The target is DOPA 4,5-dioxygenase, and the binder is a nanobody. The site is a largely helical patch with an adjoining loop, where small alanines lie among aromatic, polar and acidic side chains.

Target sequence: MILRLPGLTSPPDSRQPTPMVPQESSSFMTDPASAYHAHIYFDQDSREAALTLREQVAAAFPDLEIGRFHEREVGPHPKWSCQIAFPLEAFGTLIPWLMANRGSLTIFLHPLTGDDLADHRDLACWLGREETLKLEMFGA

Starting nanobody: DVQLQESGGGLVQAGGSLRLSCAASGSTNIGLVMGWWRQAPGKEREFVARILGLSSIKLADSVKGRFTISIDSAENTLALQMNRLKPEDTAVYYCFAVVRQLYWGQGTQVTVSS

Predicted structure:
């Protein structure tokens, strides 16, 4: 994790014209993303386990957005999947719970920073066995 | 297996209080999450409250400030203290637990008369 320095720029700013780009914030020292996705990966053999885990998440975390239960590969995902969208505030509660309750299912987890390629490649996190994503769609 | 038994429901006048209990049996290491959902006649189930571990509590917005959830780990008992009850709180209240599987109790009726 890279933390944003106060004033990312030298306090005296730059004598430059007001930056026209969002700034800032030195790229090393940024706040953590405010939103995340966790993808439950599964296949035909593990389909029932994934449905069960999805049901458990729905009951225990009622305010999280749970996406469609995809019984086909969609987007960059090399397996069937179901998305859980969650805010940073739920991270410290949801992720340990998933670690304890996922059984043998792989969970692919990433932030939403606005940079899809970085989110899925550089900032990816895996609970269980890592898979190879189809990153071509992000310009890889 | 975990078995959940609710108690404490009943009829109460608006503004009153009730305390629901949910006793868990079948395992001494009860699950990571316990809580309550409710269902009023003709409506979908609605989340009420859950506690994760001993300290992470989530309450539905409609009950914040009025309901309190707690767990007595010595007795394996989950409690829901319901204060300032409104007719809109009338429902069957279901206890649930998640311990590698999702378990539900049988439900206990709460009726709030105006």
């Amino acid at each position: 994790m890279i933390l944003r320095l106060p004033g990312l720029t030298s306090p005296p700013d730059s004598r430059q014209p007001t930056p026209m780009v969002p700034q800032e914030s030195s790229s090393f020292m940024t706040d953590p993303a405010s939103a995340y996705h966790a993808h439950i990966y599964f296949d035909q053999d593990s389909r029932e386990a994934a449905l069960t885990l999805r049901e458990q998440v729905a009951a225990a975390f009622p305010d999280l957005e749970i996406g469609r239960f995809h019984e086909r590969e969609v987007g960059p995902h090399p397996k069937w999947s179901c998305q859980i969208a969650f805010p940073l505030e739920a991270f410290g509660t949801l992720i340990p719970w998933l670690m304890a309750n996922r059984g043998s299912l792989t969970i692919f987890l990433h932030p939403l920073t606005g940079d899809d390629l970085a989110d899925h490649r550089d900032l990816a996190c895996w609970l269980g066995r890592e898979e190879t994503l189809k990153l071509e769609m992000f310009g890889a | 297996d975990v078995q959940l038994q609710e108690s404490g429901g009943g009829l109460v006048q608006a503004g009153g209080s009730l305390r629901l209990s949910c006793a868990a049996s079948g395992s001494t290491n009860i699950g990571l999450v316990m809580g309550w959902w409710r269902q009023a006649p003709g409506k979908e189930r609605e989340f009420v409250a859950r506690i994760l571990g001993l300290s992470s509590i989530k309450l539905a917005d409609s009950v914040k400030g009025r309901f309190t959830i707690s767990i007595d780990s010595a007795e394996n008992t989950l409690a829901l203290q319901m204060n300032r009850l409104k007719p809109e709180d009338t429902a069957v209240y279901y206890c649930f637990a998640v311990v590698r599987q999702l378990y539900w109790g049988q439900g206990t009726q709460v009726t709030v008369s105006s």

Nothing here rests on binding measurements; every structure and outcome is predicted. Residues are numbered sequentially along each chain, not by an antibody convention. Each mutant is made from the best design so far, the incumbent, and compared with it.

At the start, the nanobody's Val33, Trp37, Phe47, Phe96 and Leu102 gather around Ala59, Ala60 and Pro62 of the target. Binder Trp37 and Arg50 hydrogen-bond to the backbone of these alanines, and binder Lys58 forms a salt bridge with target Asp63.

The first mutation, R100L, replaces a CDR3 arginine whose backbone hydrogen-bonds to target Gln56 and Asn101. The model says that it weakens the interface. No reliable pose emerges, so the cause is uncertain. Leucine has the same backbone groups to offer, which suggests an indirect effect, perhaps on the shape or solvation of the loop.

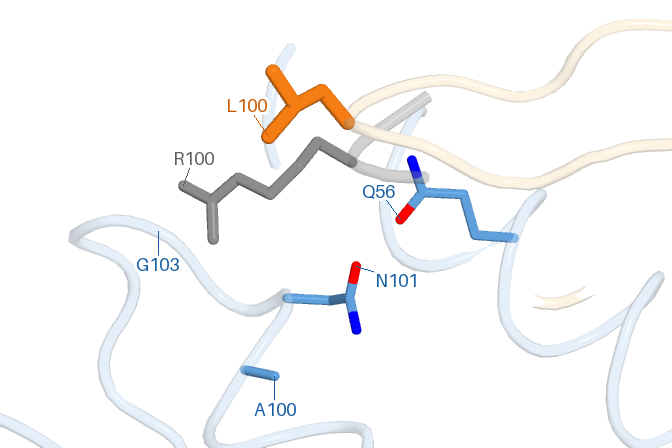
R100L near target Gln56 and Asn101, with the old side chain gray, the new one orange and target residues blue. Dashes in these pictures mark polar contacts in a single prediction; some don't hold up in repeat predictions, and the text doesn't count them.

V98Q puts an amide in place of a CDR3 valine that rests against target Gln56 and Trp97. It yields a binder predicted to grip less firmly than the incumbent. The mutant cannot be placed with confidence, but a longer, polar side chain is plausibly a poor substitute for compact nonpolar packing.

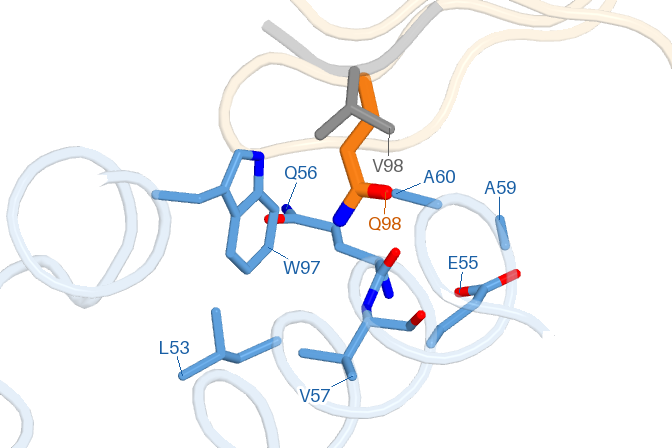
V98Q laid onto the earlier design's pose, near target Gln56, Ala60 and Trp97.

In CDR1, Leu32 lies against target Trp97, and L32S shortens it to a serine. This mutant's computed binding is far stronger, and it becomes the incumbent. Ser32 hydrogen-bonds to target Trp97 and Asn101, while binder Val33 gains contact with Trp97 and binder Lys58 with target Pro62. The small hydroxyl side chain probably satisfies polar groups that leucine could not, while letting its neighbors settle closer.

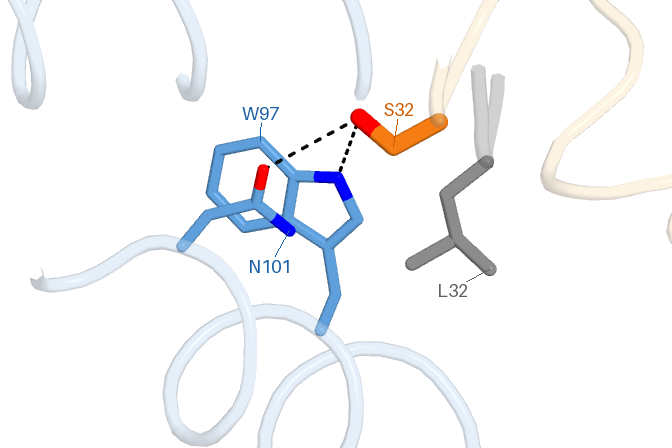
L32S beside target Trp97 and Asn101.

S32K exchanges that serine, with its bonds to target Trp97 and Asn101, for a long, positively charged residue. With lysine installed, the nanobody is expected to be an inferior binder. Lys32 finds no lasting partner on the target, so the loss of the serine's hydrogen bonds is a likely cause. Ser32 stays.

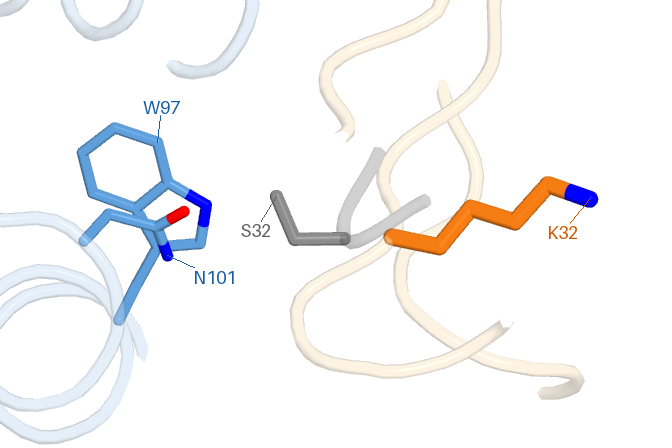
S32K beside target Trp97 and Asn101.

L102R brings a positive charge to CDR3, where leucine packs against target Glu55 and Ala59. Predicted affinity falls steeply, and no dependable pose is found. Although the glutamate might seem to invite a salt bridge, the leucine's nonpolar contact appears to be worth more.

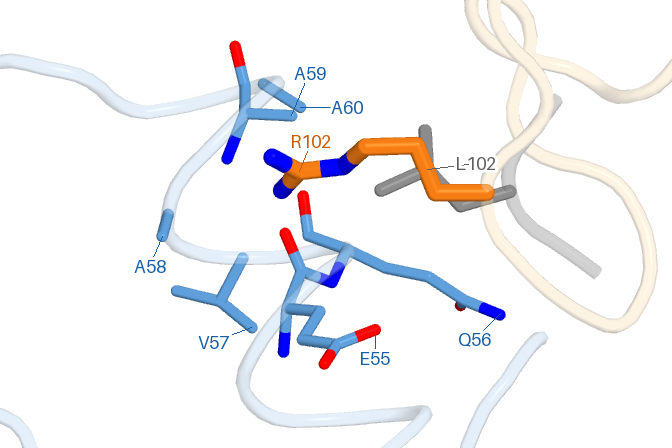
L102R laid onto the earlier design's pose, near target Glu55, Gln56 and Ala59.

L102K replaces the same leucine, on target Glu55 and Ala59, with a slimmer cation. According to the model, the interface is greatly weakened. The binding geometry is again unresolved, and the two results suggest that long, charged side chains suit this stretch of helix poorly.

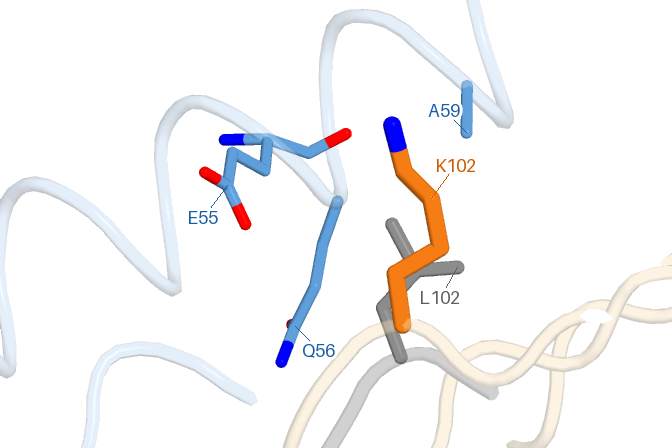
L102K laid onto the earlier design's pose, near target Glu55, Gln56 and Ala59.

In the incumbent, Leu52 of CDR2 touches target Phe61 and Trp97. Enlarging it by L52F gives a binder whose modelled grip is less firm. The ring keeps Trp97 and reaches target Thr93 and Pro96, but leaves Phe61. Binder Val98 gains contact with Trp97, while binder Lys58 loses target Pro62. The extra bulk may shift the nanobody, trading established contacts for less useful ones.

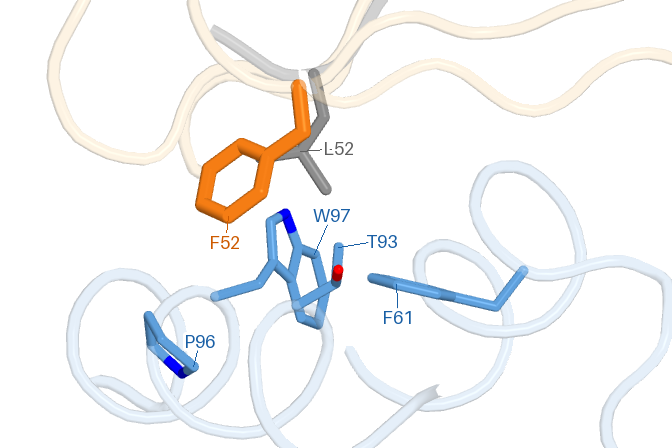
L52F among target Phe61, Thr93, Pro96 and Trp97.

F96S removes the CDR3 ring that covers target Ala59 and Ala60. Binding of this mutant is predicted to be far weaker than the incumbent's. There is no trustworthy pose to inspect, but serine is presumably too small and polar to bury the alanine methyl groups as phenylalanine does.

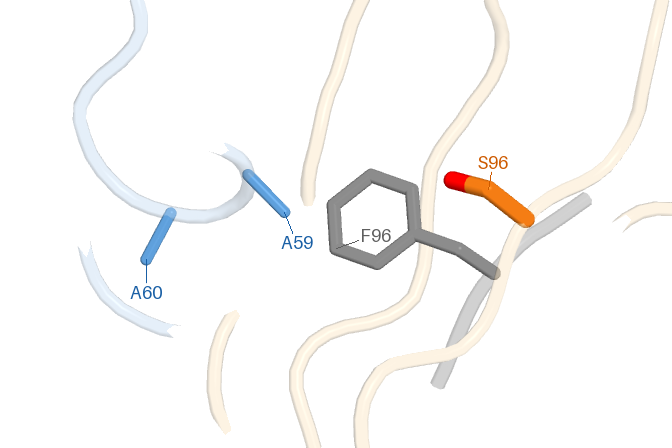
F96S beside target Ala59 and Ala60.

R100G removes the side chain of binder Arg100, whose backbone in the incumbent bonds to target Gln56. With glycine in place, the nanobody is expected to be a superior binder, and the mutation is carried forward with L32S. The backbone bond persists, so the contacts alone do not explain the gain. Since leucine fared poorly here, albeit in the starting design, glycine's conformational freedom is a likelier reason than simple removal of charge.

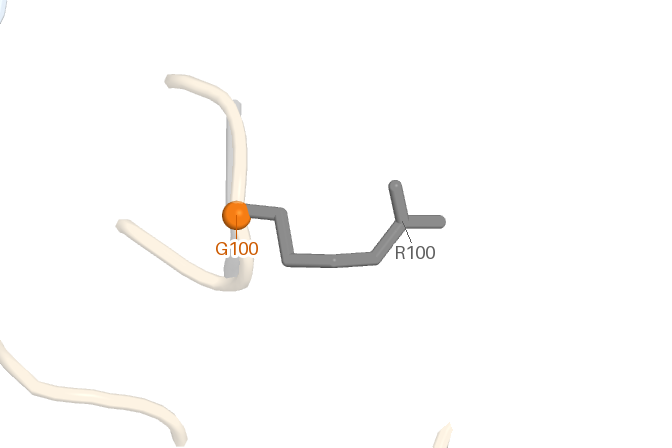
R100G, with no target residue close enough to be drawn.

V98D introduces a carboxylate at binder Val98, which now packs against target Gln56 alone. Computed affinity drops sharply. Asp98 keeps that packing and even adds a hydrogen bond to Gln56, while binder Phe96 loses target Ala60. The new bond probably cannot repay the cost of stripping water from a charged group.

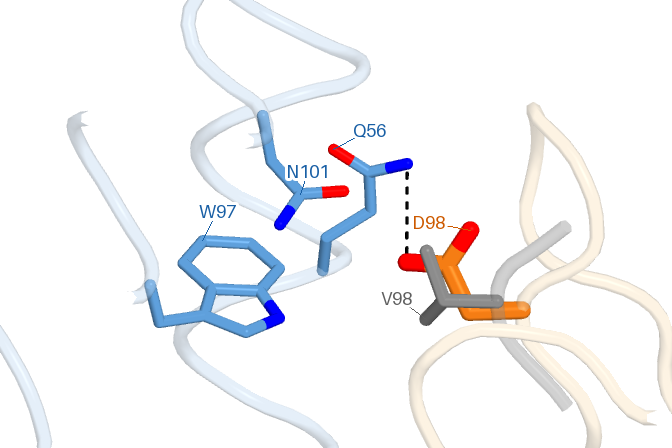
V98D near target Gln56, Trp97 and Asn101.

V98I lengthens the same valine, still resting on target Gln56, by one carbon. The model indicates a stronger interface, and this mutant becomes the incumbent. Ile98 touches both Gln56 and target Trp97, apparently adding reach while keeping valine's branched, nonpolar character. Binder Phe96 loses target Ala60 here too, so that loss alone is unlikely to explain the aspartate result.

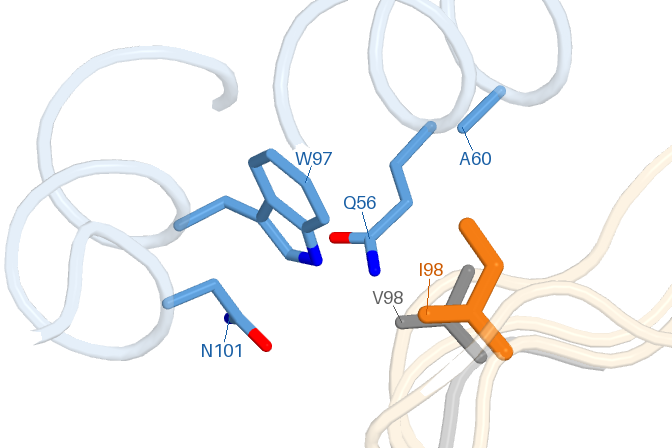
V98I among target Gln56, Ala60, Trp97 and Asn101.

L102F substitutes an aromatic ring for the binder leucine on target Glu55 and Ala59. The resulting nanobody is predicted to hold the target far less firmly. Phe102 retains Ala59 but moves from Glu55 to Gln56. Binder Ser32 and Gly100 lose their hydrogen bonds to target Trp97 and Gln56, respectively, and binder Lys58 parts from target Pro62. Such scattered losses suggest that the ring disturbs the seating of the whole binder.

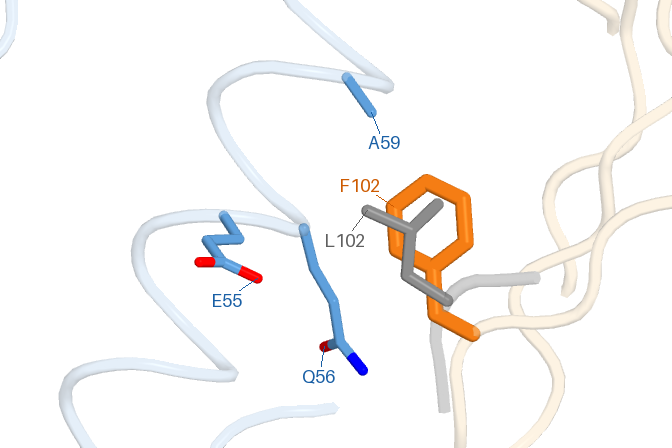
L102F beside target Glu55, Gln56 and Ala59.

S32T adds a methyl group to binder Ser32, which at this stage hydrogen-bonds only to target Trp97. The mutant's modelled binding is on par with the incumbent's, and serine is retained. Thr32 bonds to both Trp97 and target Asn101 and also packs against the latter. These added contacts bring no clear benefit, which suggests that a small hydroxyl side chain is the main requirement.

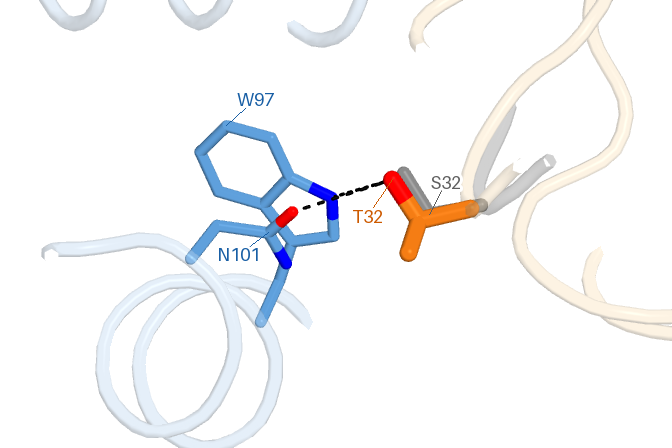
S32T beside target Trp97 and Asn101.

R50Y replaces the CDR2 arginine that hydrogen-bonds to the backbone of target Ala60. With tyrosine installed, the nanobody is expected to be a much poorer binder. Its placement is uncertain, but a rigid phenol probably cannot approach the backbone carbonyl as arginine's flexibly tethered donors do.

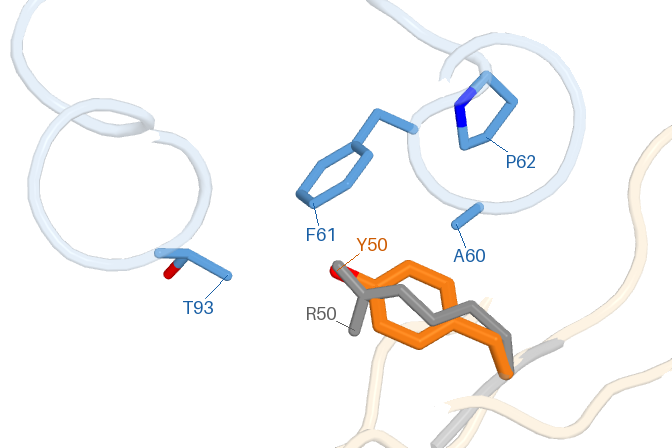
R50Y laid onto the earlier design's pose, near target Ala60, Phe61, Pro62 and Thr93.

I98M puts an unbranched chain in place of the binder isoleucine that touches target Gln56 and Trp97. Predicted affinity is greatly reduced. Met98 keeps both contacts and adds target Ala60, but the backbone bond from binder Gly100 to Gln56 disappears. The longer, more flexible side chain may gain its extra contact by displacing CDR3.

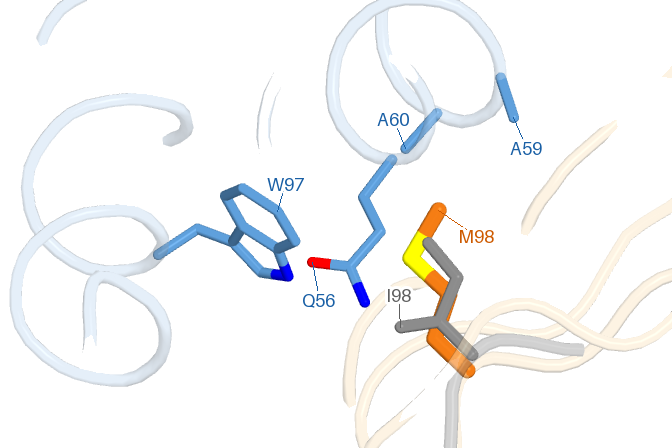
I98M among target Gln56, Ala59, Ala60 and Trp97.

The best design overall is L32S+V98I+R100G. It is predicted to bind far better than the starting nanobody, and its interface is modelled with confidence.

Final nanobody: DVQLQESGGGLVQAGGSLRLSCAASGSTNIGSVMGWWRQAPGKEREFVARILGLSSIKLADSVKGRFTISIDSAENTLALQMNRLKPEDTAVYYCFAIVGQLYWGQGTQVTVSS

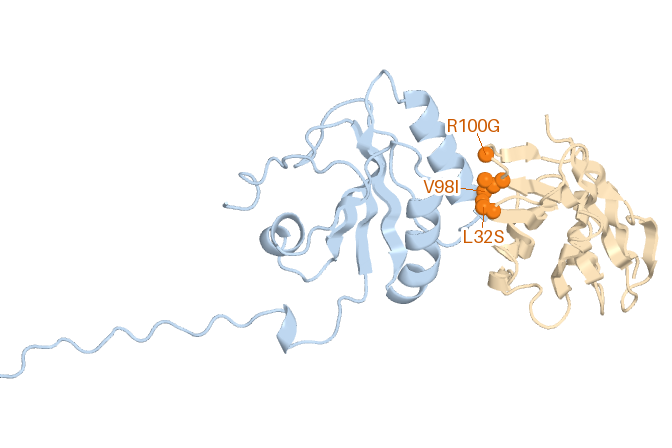
The final complex, with the target pale blue, the binder pale orange and the side chains that differ from the start as orange spheres.

The predictions favor a binder that covers target Ala59 with closely fitted nonpolar side chains, notably Phe96 and Leu102, and keeps Arg50 on the backbone of target Ala60. Binder Val33, Trp37, Phe47 and Lys58 complete the contact along this stretch to target Pro62 and Asp63, although no mutant tests them. Around target Trp97, the preference is for serine or threonine at binder position 32, leucine at 52 and a beta-branched hydrophobic residue at 98, with isoleucine ahead of valine. Position 100 meets target Gln56 through its backbone, and glycine serves best of the residues tried.

The same predictions argue against leucine or lysine at 32, tyrosine at 50, phenylalanine at 52, serine at 96, polar or long flexible chains at 98, leucine at 100, and cations or phenylalanine at 102. On this surface they reward side chains that fit while preserving the neighboring hydrogen bonds, more than those that merely add contacts.